The target is a HEAT repeat domain-containing protein from Actinomadura.

Target sequence: MDTENEPGVALSRGRTWLLPLLERPRHEVEAEARACLGAGDPDVGDALRAVIDIGLNNWSDYWLSRAVAWMTDEEVLLFSKRLHTIALEGNGPQSLATQHAAKQRLKQLGLWPPHPN

Starting minibinder: MSELEEVLAYALAKKRELEERGEDVSEVQIYIALFKISVKPMDKYSEEEKREMIEDFRDTLEEMFAEVEIKEILR

The predicted pose of the binder on its target:
Amino acid sequence: MDTENEPGVALSRGRTWLLPLLERPRHEVEAEARACLGAGDPDVGDALRAVIDIGLNNWSDYWLSRAVAWMTDEEVLLFSKRLHTIALEGNGPQSLATQHAAKQRLKQLGLWPPHPN
Amino acid sequence: MSELEEVLAYALAKKRELEERGEDVSEVQIYIALFKISVKPMDKYSEEEKREMIEDFRDTLEEMFAEVEIKEILR
């Protein structure tokens, strides 16, 4: 009855076929994508960020934790607001371990604690 | 030809069509590569999950192609 946000609706447009990539180390997926693309290497960055985004929007601790781990430091900056929500919000799908992981990613870049209003 | 092979053939044919028109195909090319990687663990997924992945990938391709057509019209 009471899912917080009908989380499946927007994500069905969001390319759920990307989710299995989160089950592999980020660097391995990136390297395999480069190998498939050949010598000329288009920038895969936006697509890899779409993988992270799908994981963050999936109502699942499993996918959230993997998305948090997948981020580069530059991407932690990009997703910092969503990471603050994960670390602070008790009513979401995230476990305590996932909250801690999000907090640690932010702390490593000097983004914890969050800015006061 | 399997449903997987069919969607990949479709993707490659549309990519070639866009290339012949002089369109930028970088995003399509990247998503084809990522889809191939994503479907590698074939025995992990049920047949229904595989079908959903293929359908979602096709939808992704069609959205990208529609965006190309809209941009061309607006030029």

All structures and binding outcomes here come from computed models of the interface, and none was measured.

## I30→V

The replacement I30→V, in the binder's second helix, was predicted to boost binding. Isoleucine had rested against the target's P42 and V44. Valine kept those contacts and added the target's L37, while the binder's Q29 reached target D41. Being a carbon shorter may have let the helix settle closer to this nonpolar patch. The mutant became the parent.

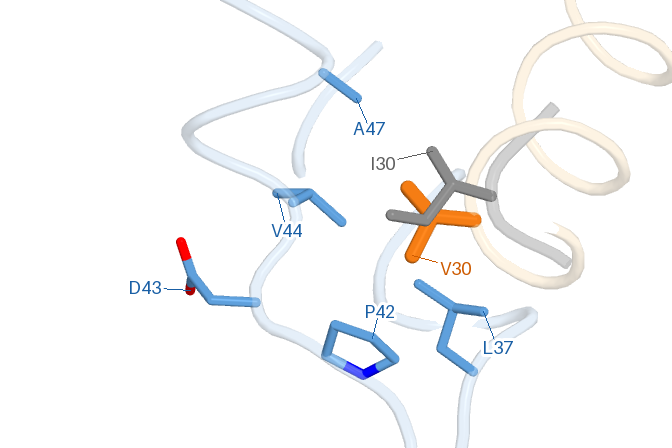
I30→V near target L37, P42 and V44, with the old side chain in gray, the new one in orange and target residues in blue. These views use one predicted model apiece and draw its polar contacts as dashes; some don't hold up in repeat predictions, and the text doesn't count them.

## D56→N

Predicted binding was stronger with D56→N, in the third helix. Aspartate had hydrogen-bonded to target T16 and touched W17. Asparagine retained both interactions, touched R15, and added hydrogen bonds to the target backbone at G14, T16 and W17. An amide can donate hydrogen bonds as well as accept them, which probably suited this stretch of backbone. N56 was carried forward with V30.

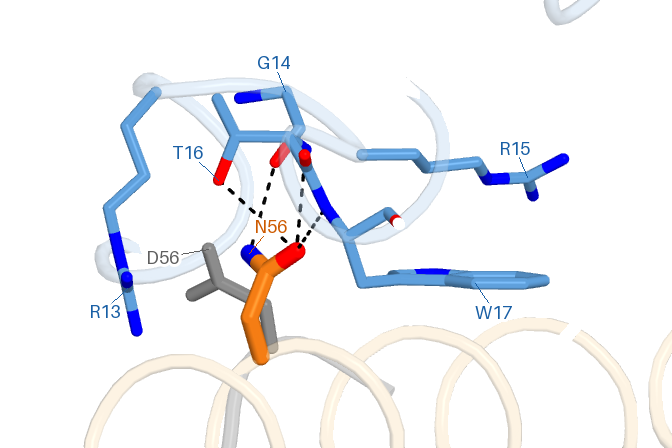
D56→N beside target G14, R15, T16 and W17.

## Y31→R

Y31→R, in the second helix, scored far below the parent in predicted binding. Tyrosine had hydrogen-bonded to target R15 and lain against R15, W17 and A47. Arginine gave all this up and put a positive charge next to R15, and the binder's L34 and N56 lost contacts too. Losing the ring likely hurt, with repulsion adding to the cost.

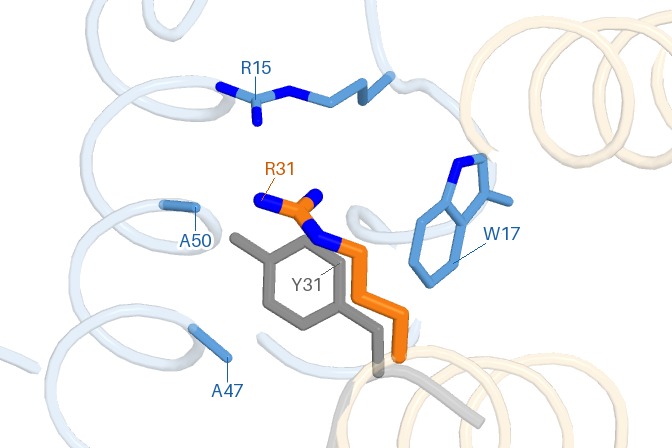
Y31→R with target R15, W17 and A47.

## Q29→E

The second-helix replacement Q29→E was predicted to diminish binding. Glutamine had leaned on the target's L37 and D41, whereas glutamate only grazed L37. The two side chains are nearly the same shape, so the likely problem was a negative charge near the acidic D41.

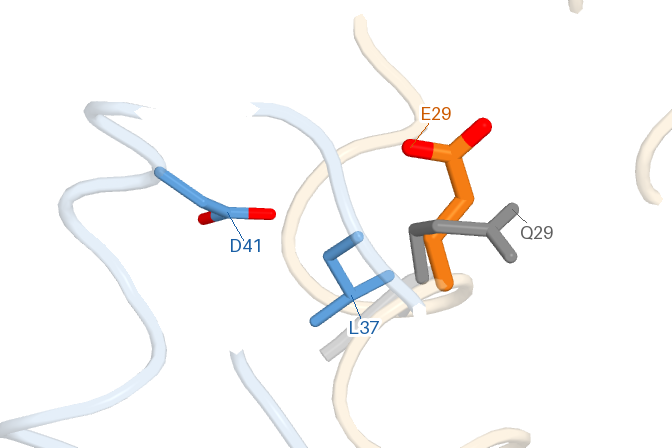
Q29→E near target L37 and D41.

## E63→G

With E63→G, in the third helix, predicted binding was weaker. The glutamate's salt bridge to target R15 disappeared, and the binder's V30 slipped off target L37. The missing charge pair was a plausible cause, although glycine also tends to destabilize helices.

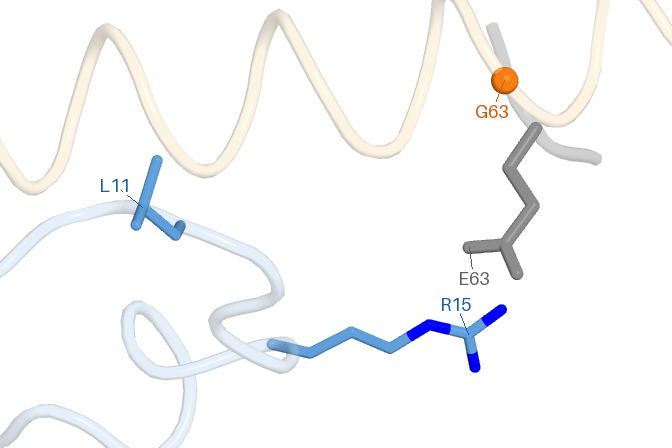
E63→G near target L11 and R15.

## E27→K

Reversing a second-helix charge with E27→K was predicted to be neutral. Glutamate had only brushed the target's P42, D46 and A47, and lysine brushed just P42. The position seemed too peripheral for its charge to matter.

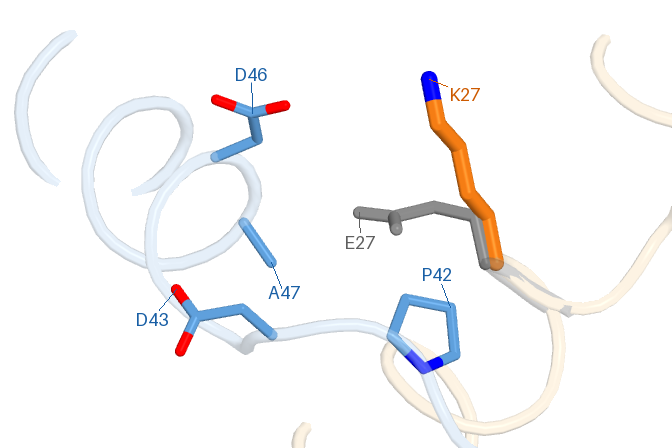
E27→K with target P42, D46 and A47.

## E27→D

E27→D left predicted binding about where it was. Like lysine, the shorter acid kept only a faint contact with target P42, suggesting that length mattered little here as well. The parent retained E27.

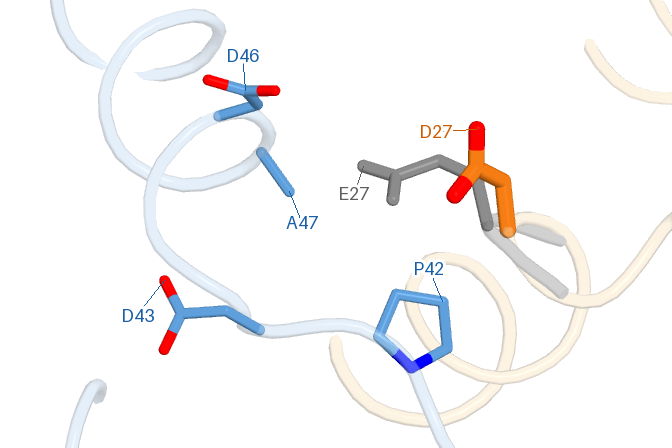
E27→D with target P42, D46 and A47.

## E52→K

The third-helix mutant E52→K scored about level with the parent in predicted binding. Neither side chain made lasting contact with the target. Elsewhere, the binder's E67 gained a salt bridge to target R13 and V30 lost touch with target L37, with no clear net effect. The replacement was not kept.

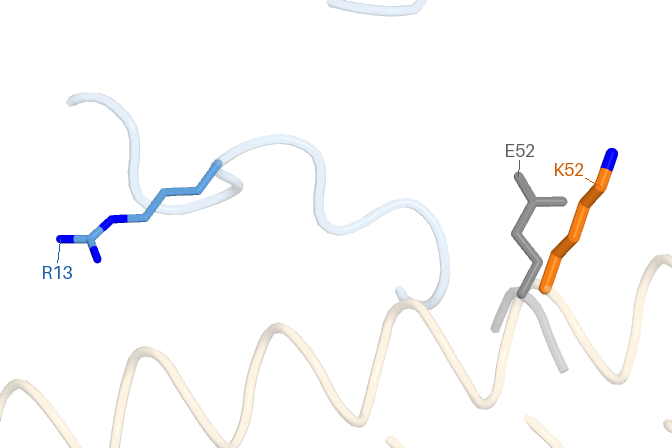
E52→K with target R13.

## V30→I

Restoring the original second-helix residue with V30→I, now alongside N56, was predicted to be deleterious. Isoleucine touched the same target residues as valine (L37, P42 and V44), and the binder's Y45 even gained a hydrogen bond to target E23. The contacts did not explain the drop, but valine had now been favored in both backgrounds.

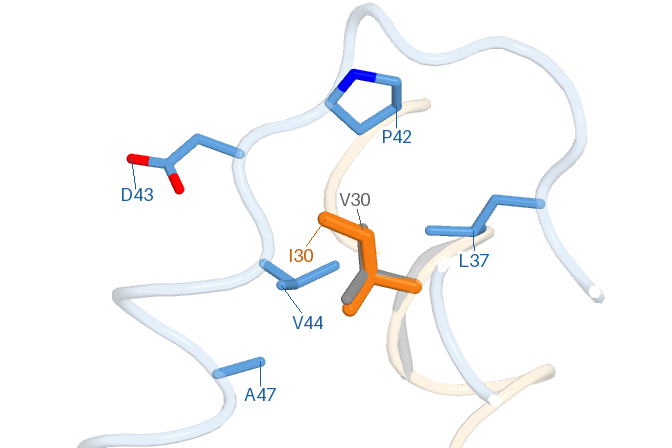
V30→I near target L37, P42 and V44.

## F57→L

Predicted binding was much weaker with F57→L, in the third helix. Leucine still touched target W17, as phenylalanine had, but the salt bridge between binder E63 and target R15 was lost. A branched aliphatic side chain may have been a poor substitute for a flat ring against the tryptophan.

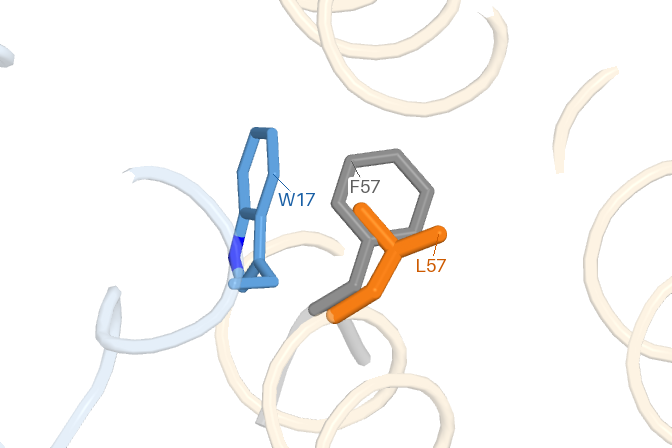
F57→L beside target W17.

## E55→R

E55→R, also in the third helix, made no appreciable difference to predicted binding. Neither residue engaged the target consistently. The binder's E63 and E67 both formed salt bridges with target R13, but these did not translate into a better outcome, and the parent stayed the same.

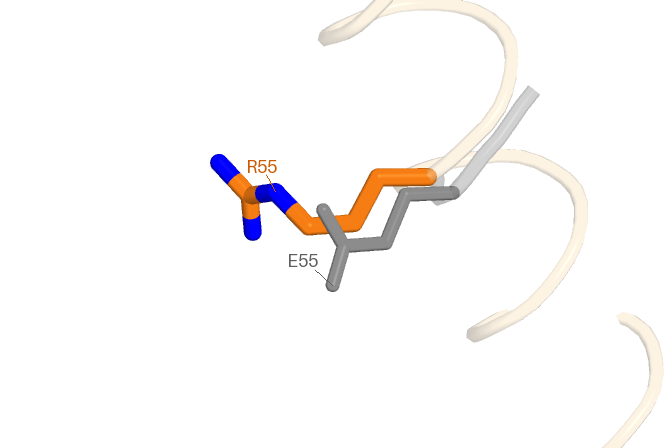
E55→R, with no target residue close enough to be drawn.

## F57→V

F57→V was predicted to diminish binding sharply. Valine remained in contact with target W17, and the binder's L34 reached target L18. However, the neighboring N56 lost its hold on target R15 and its hydrogen bonds to the backbone of G14 and T16. The smaller side chain may have changed how the third helix sat on the target.

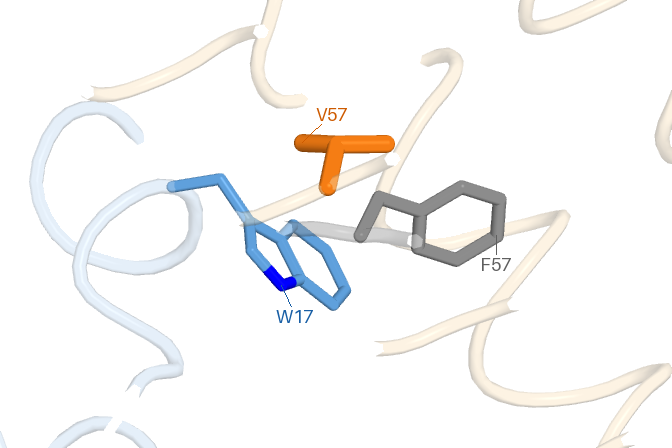
F57→V beside target W17.

## F57→W

The mutant F57→W fell far below the parent in predicted binding. Tryptophan also touched target W17, and the binder's L34 and T60 found new contacts with target L18 and G14. But binder V30 left target L37, and the hydrogen bonds from binder Y31 to R15 and from binder S38 to the W17 backbone were lost. With both smaller and larger residues faring badly, phenylalanine's particular size and shape seemed important for holding its neighbors in place.

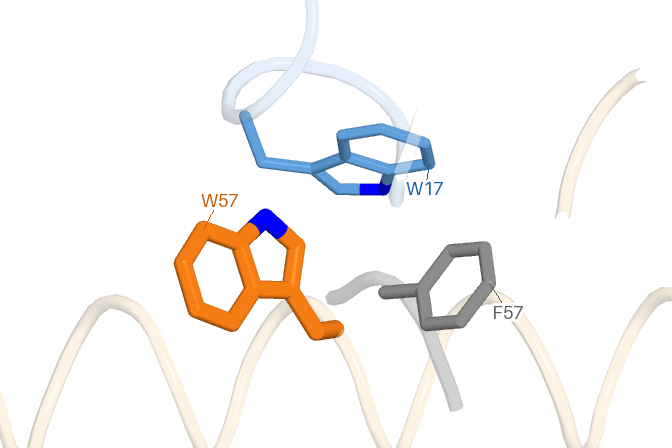
F57→W beside target W17.

## T60→W

In the third helix, T60→W was predicted to be deleterious. Both residues lay against target R15 and W17, but only threonine hydrogen-bonded to W17. The binder's Y31 and L34 gained contact with target L18, and Y45 bonded to target E23, while L34 lost W17, and N56 and E63 lost R15. The bulky ring probably displaced a snug polar arrangement.

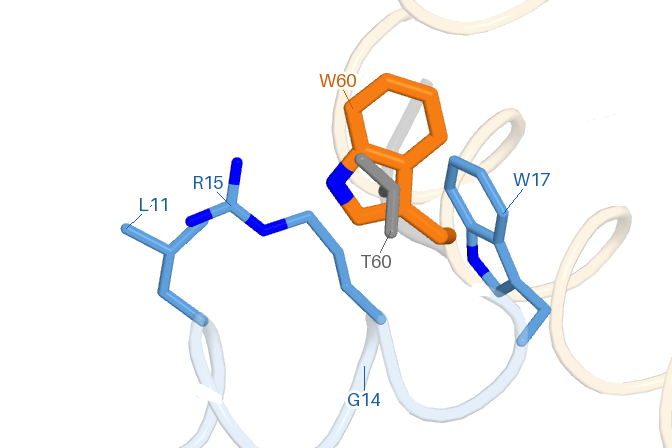
T60→W with target G14, R15 and W17.

## E63→L

Predicted binding weakened with E63→L. Leucine could not replace the salt bridge to target R15 and found no stable contact of its own. Since leucine is comfortable in helices, this pointed to the lost charge pair as the cost it shared with glycine.

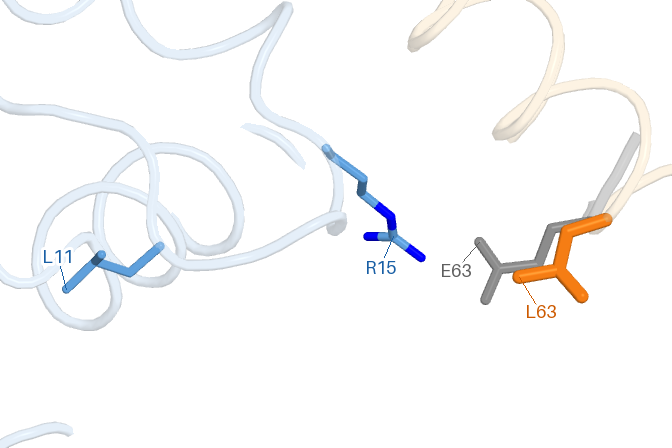
E63→L near target L11 and R15.

## L34→Y

L34→Y, in the second helix, was predicted to diminish binding greatly. Leucine had nestled among the target's W17, L21 and A47. The mutant could not be placed reliably on the target, so its contacts were uncertain. Tyrosine may simply have been too large and polar for this hydrophobic site.

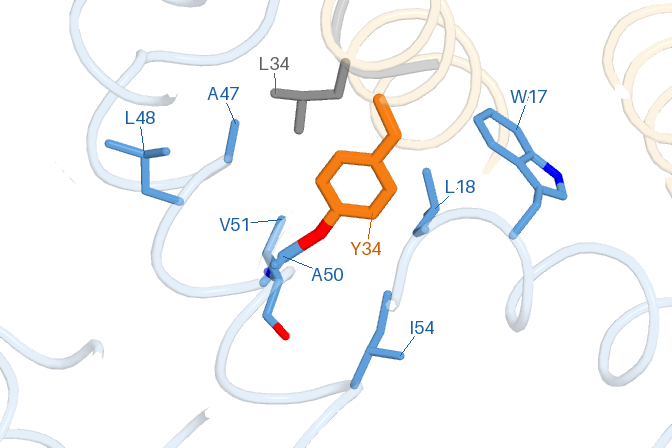
L34→Y with target W17, L18 and A47.

## S38→V

The second-helix replacement S38→V was predicted to be beneficial. Serine had hydrogen-bonded to the backbone of target W17 and touched L21. Valine gave up that bond but fitted against W17, P20 and L21. Covering this nonpolar surface was apparently worth more than the hydrogen bond. V38 joined V30 and N56 in the parent.

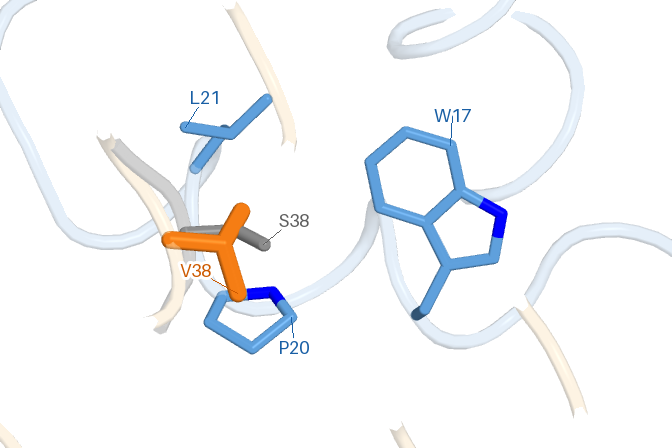
S38→V with target W17, P20 and L21.

## Y31→E

Against that parent, predicted binding was far weaker for Y31→E. Glutamate formed a salt bridge with target R15 and still touched W17, but lacked tyrosine's contact with A47. The binder's E63 lost its own bridge to R15, V30 lost target V44, and L34 exchanged target A47 for L18. Both charges had now fared badly here, suggesting that tyrosine's ring mattered more than charge pairing.

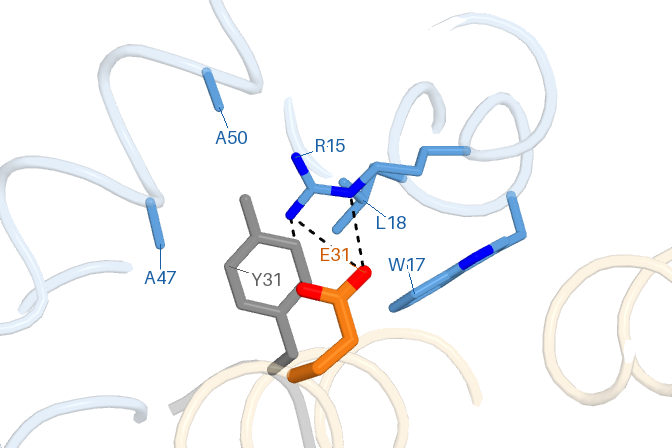
Y31→E with target R15, W17 and A47.

## The final design

The best design combined I30→V, D56→N and S38→V. Its predicted binding was far stronger than the starting minibinder's, and its interface was modelled with confidence.

Final sequence: MSELEEVLAYALAKKRELEERGEDVSEVQVYIALFKIVVKPMDKYSEEEKREMIENFRDTLEEMFAEVEIKEILR

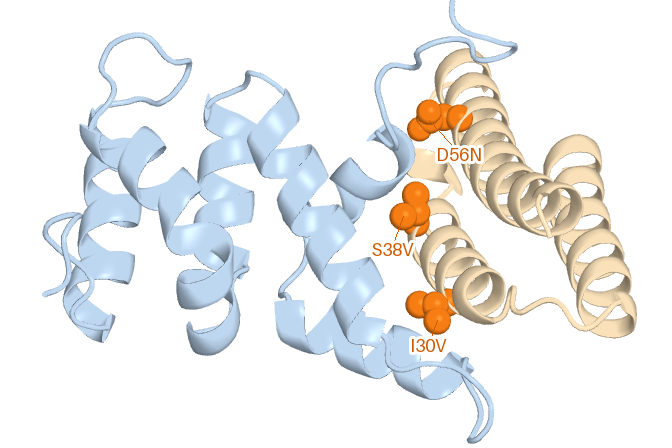
The final complex, with the target in pale blue, the binder in pale orange and the side chains from I30→V, S38→V and D56→N as orange spheres.

## What this target wants

The predictions favored a closely fitted, mostly hydrophobic surface around the target's W17. On the binder, that meant tyrosine at 31, leucine at 34, valine at 38 and phenylalanine at 57. At the target's L37, P42 and V44 patch, they preferred valine to isoleucine at binder position 30, and neutral glutamine to glutamate at 29.

Along the target's G14 to W17 stretch, the models favored specific polar partners: asparagine at 56 for the backbone, a compact threonine at 60 for W17, and glutamate at 63 for R15. The binder's A33, F35 and I37 added nonpolar contacts, and K40 and K44 paired with target E32 and E23, but these positions were never varied.

The predictions argued against large rings at 34 or 60, resizing F57, a charged residue at 31, and removing the acid at 63. The replacements tried at 27, 52 and 55 made little difference, and extra salt bridges to target R13 brought no predicted gain.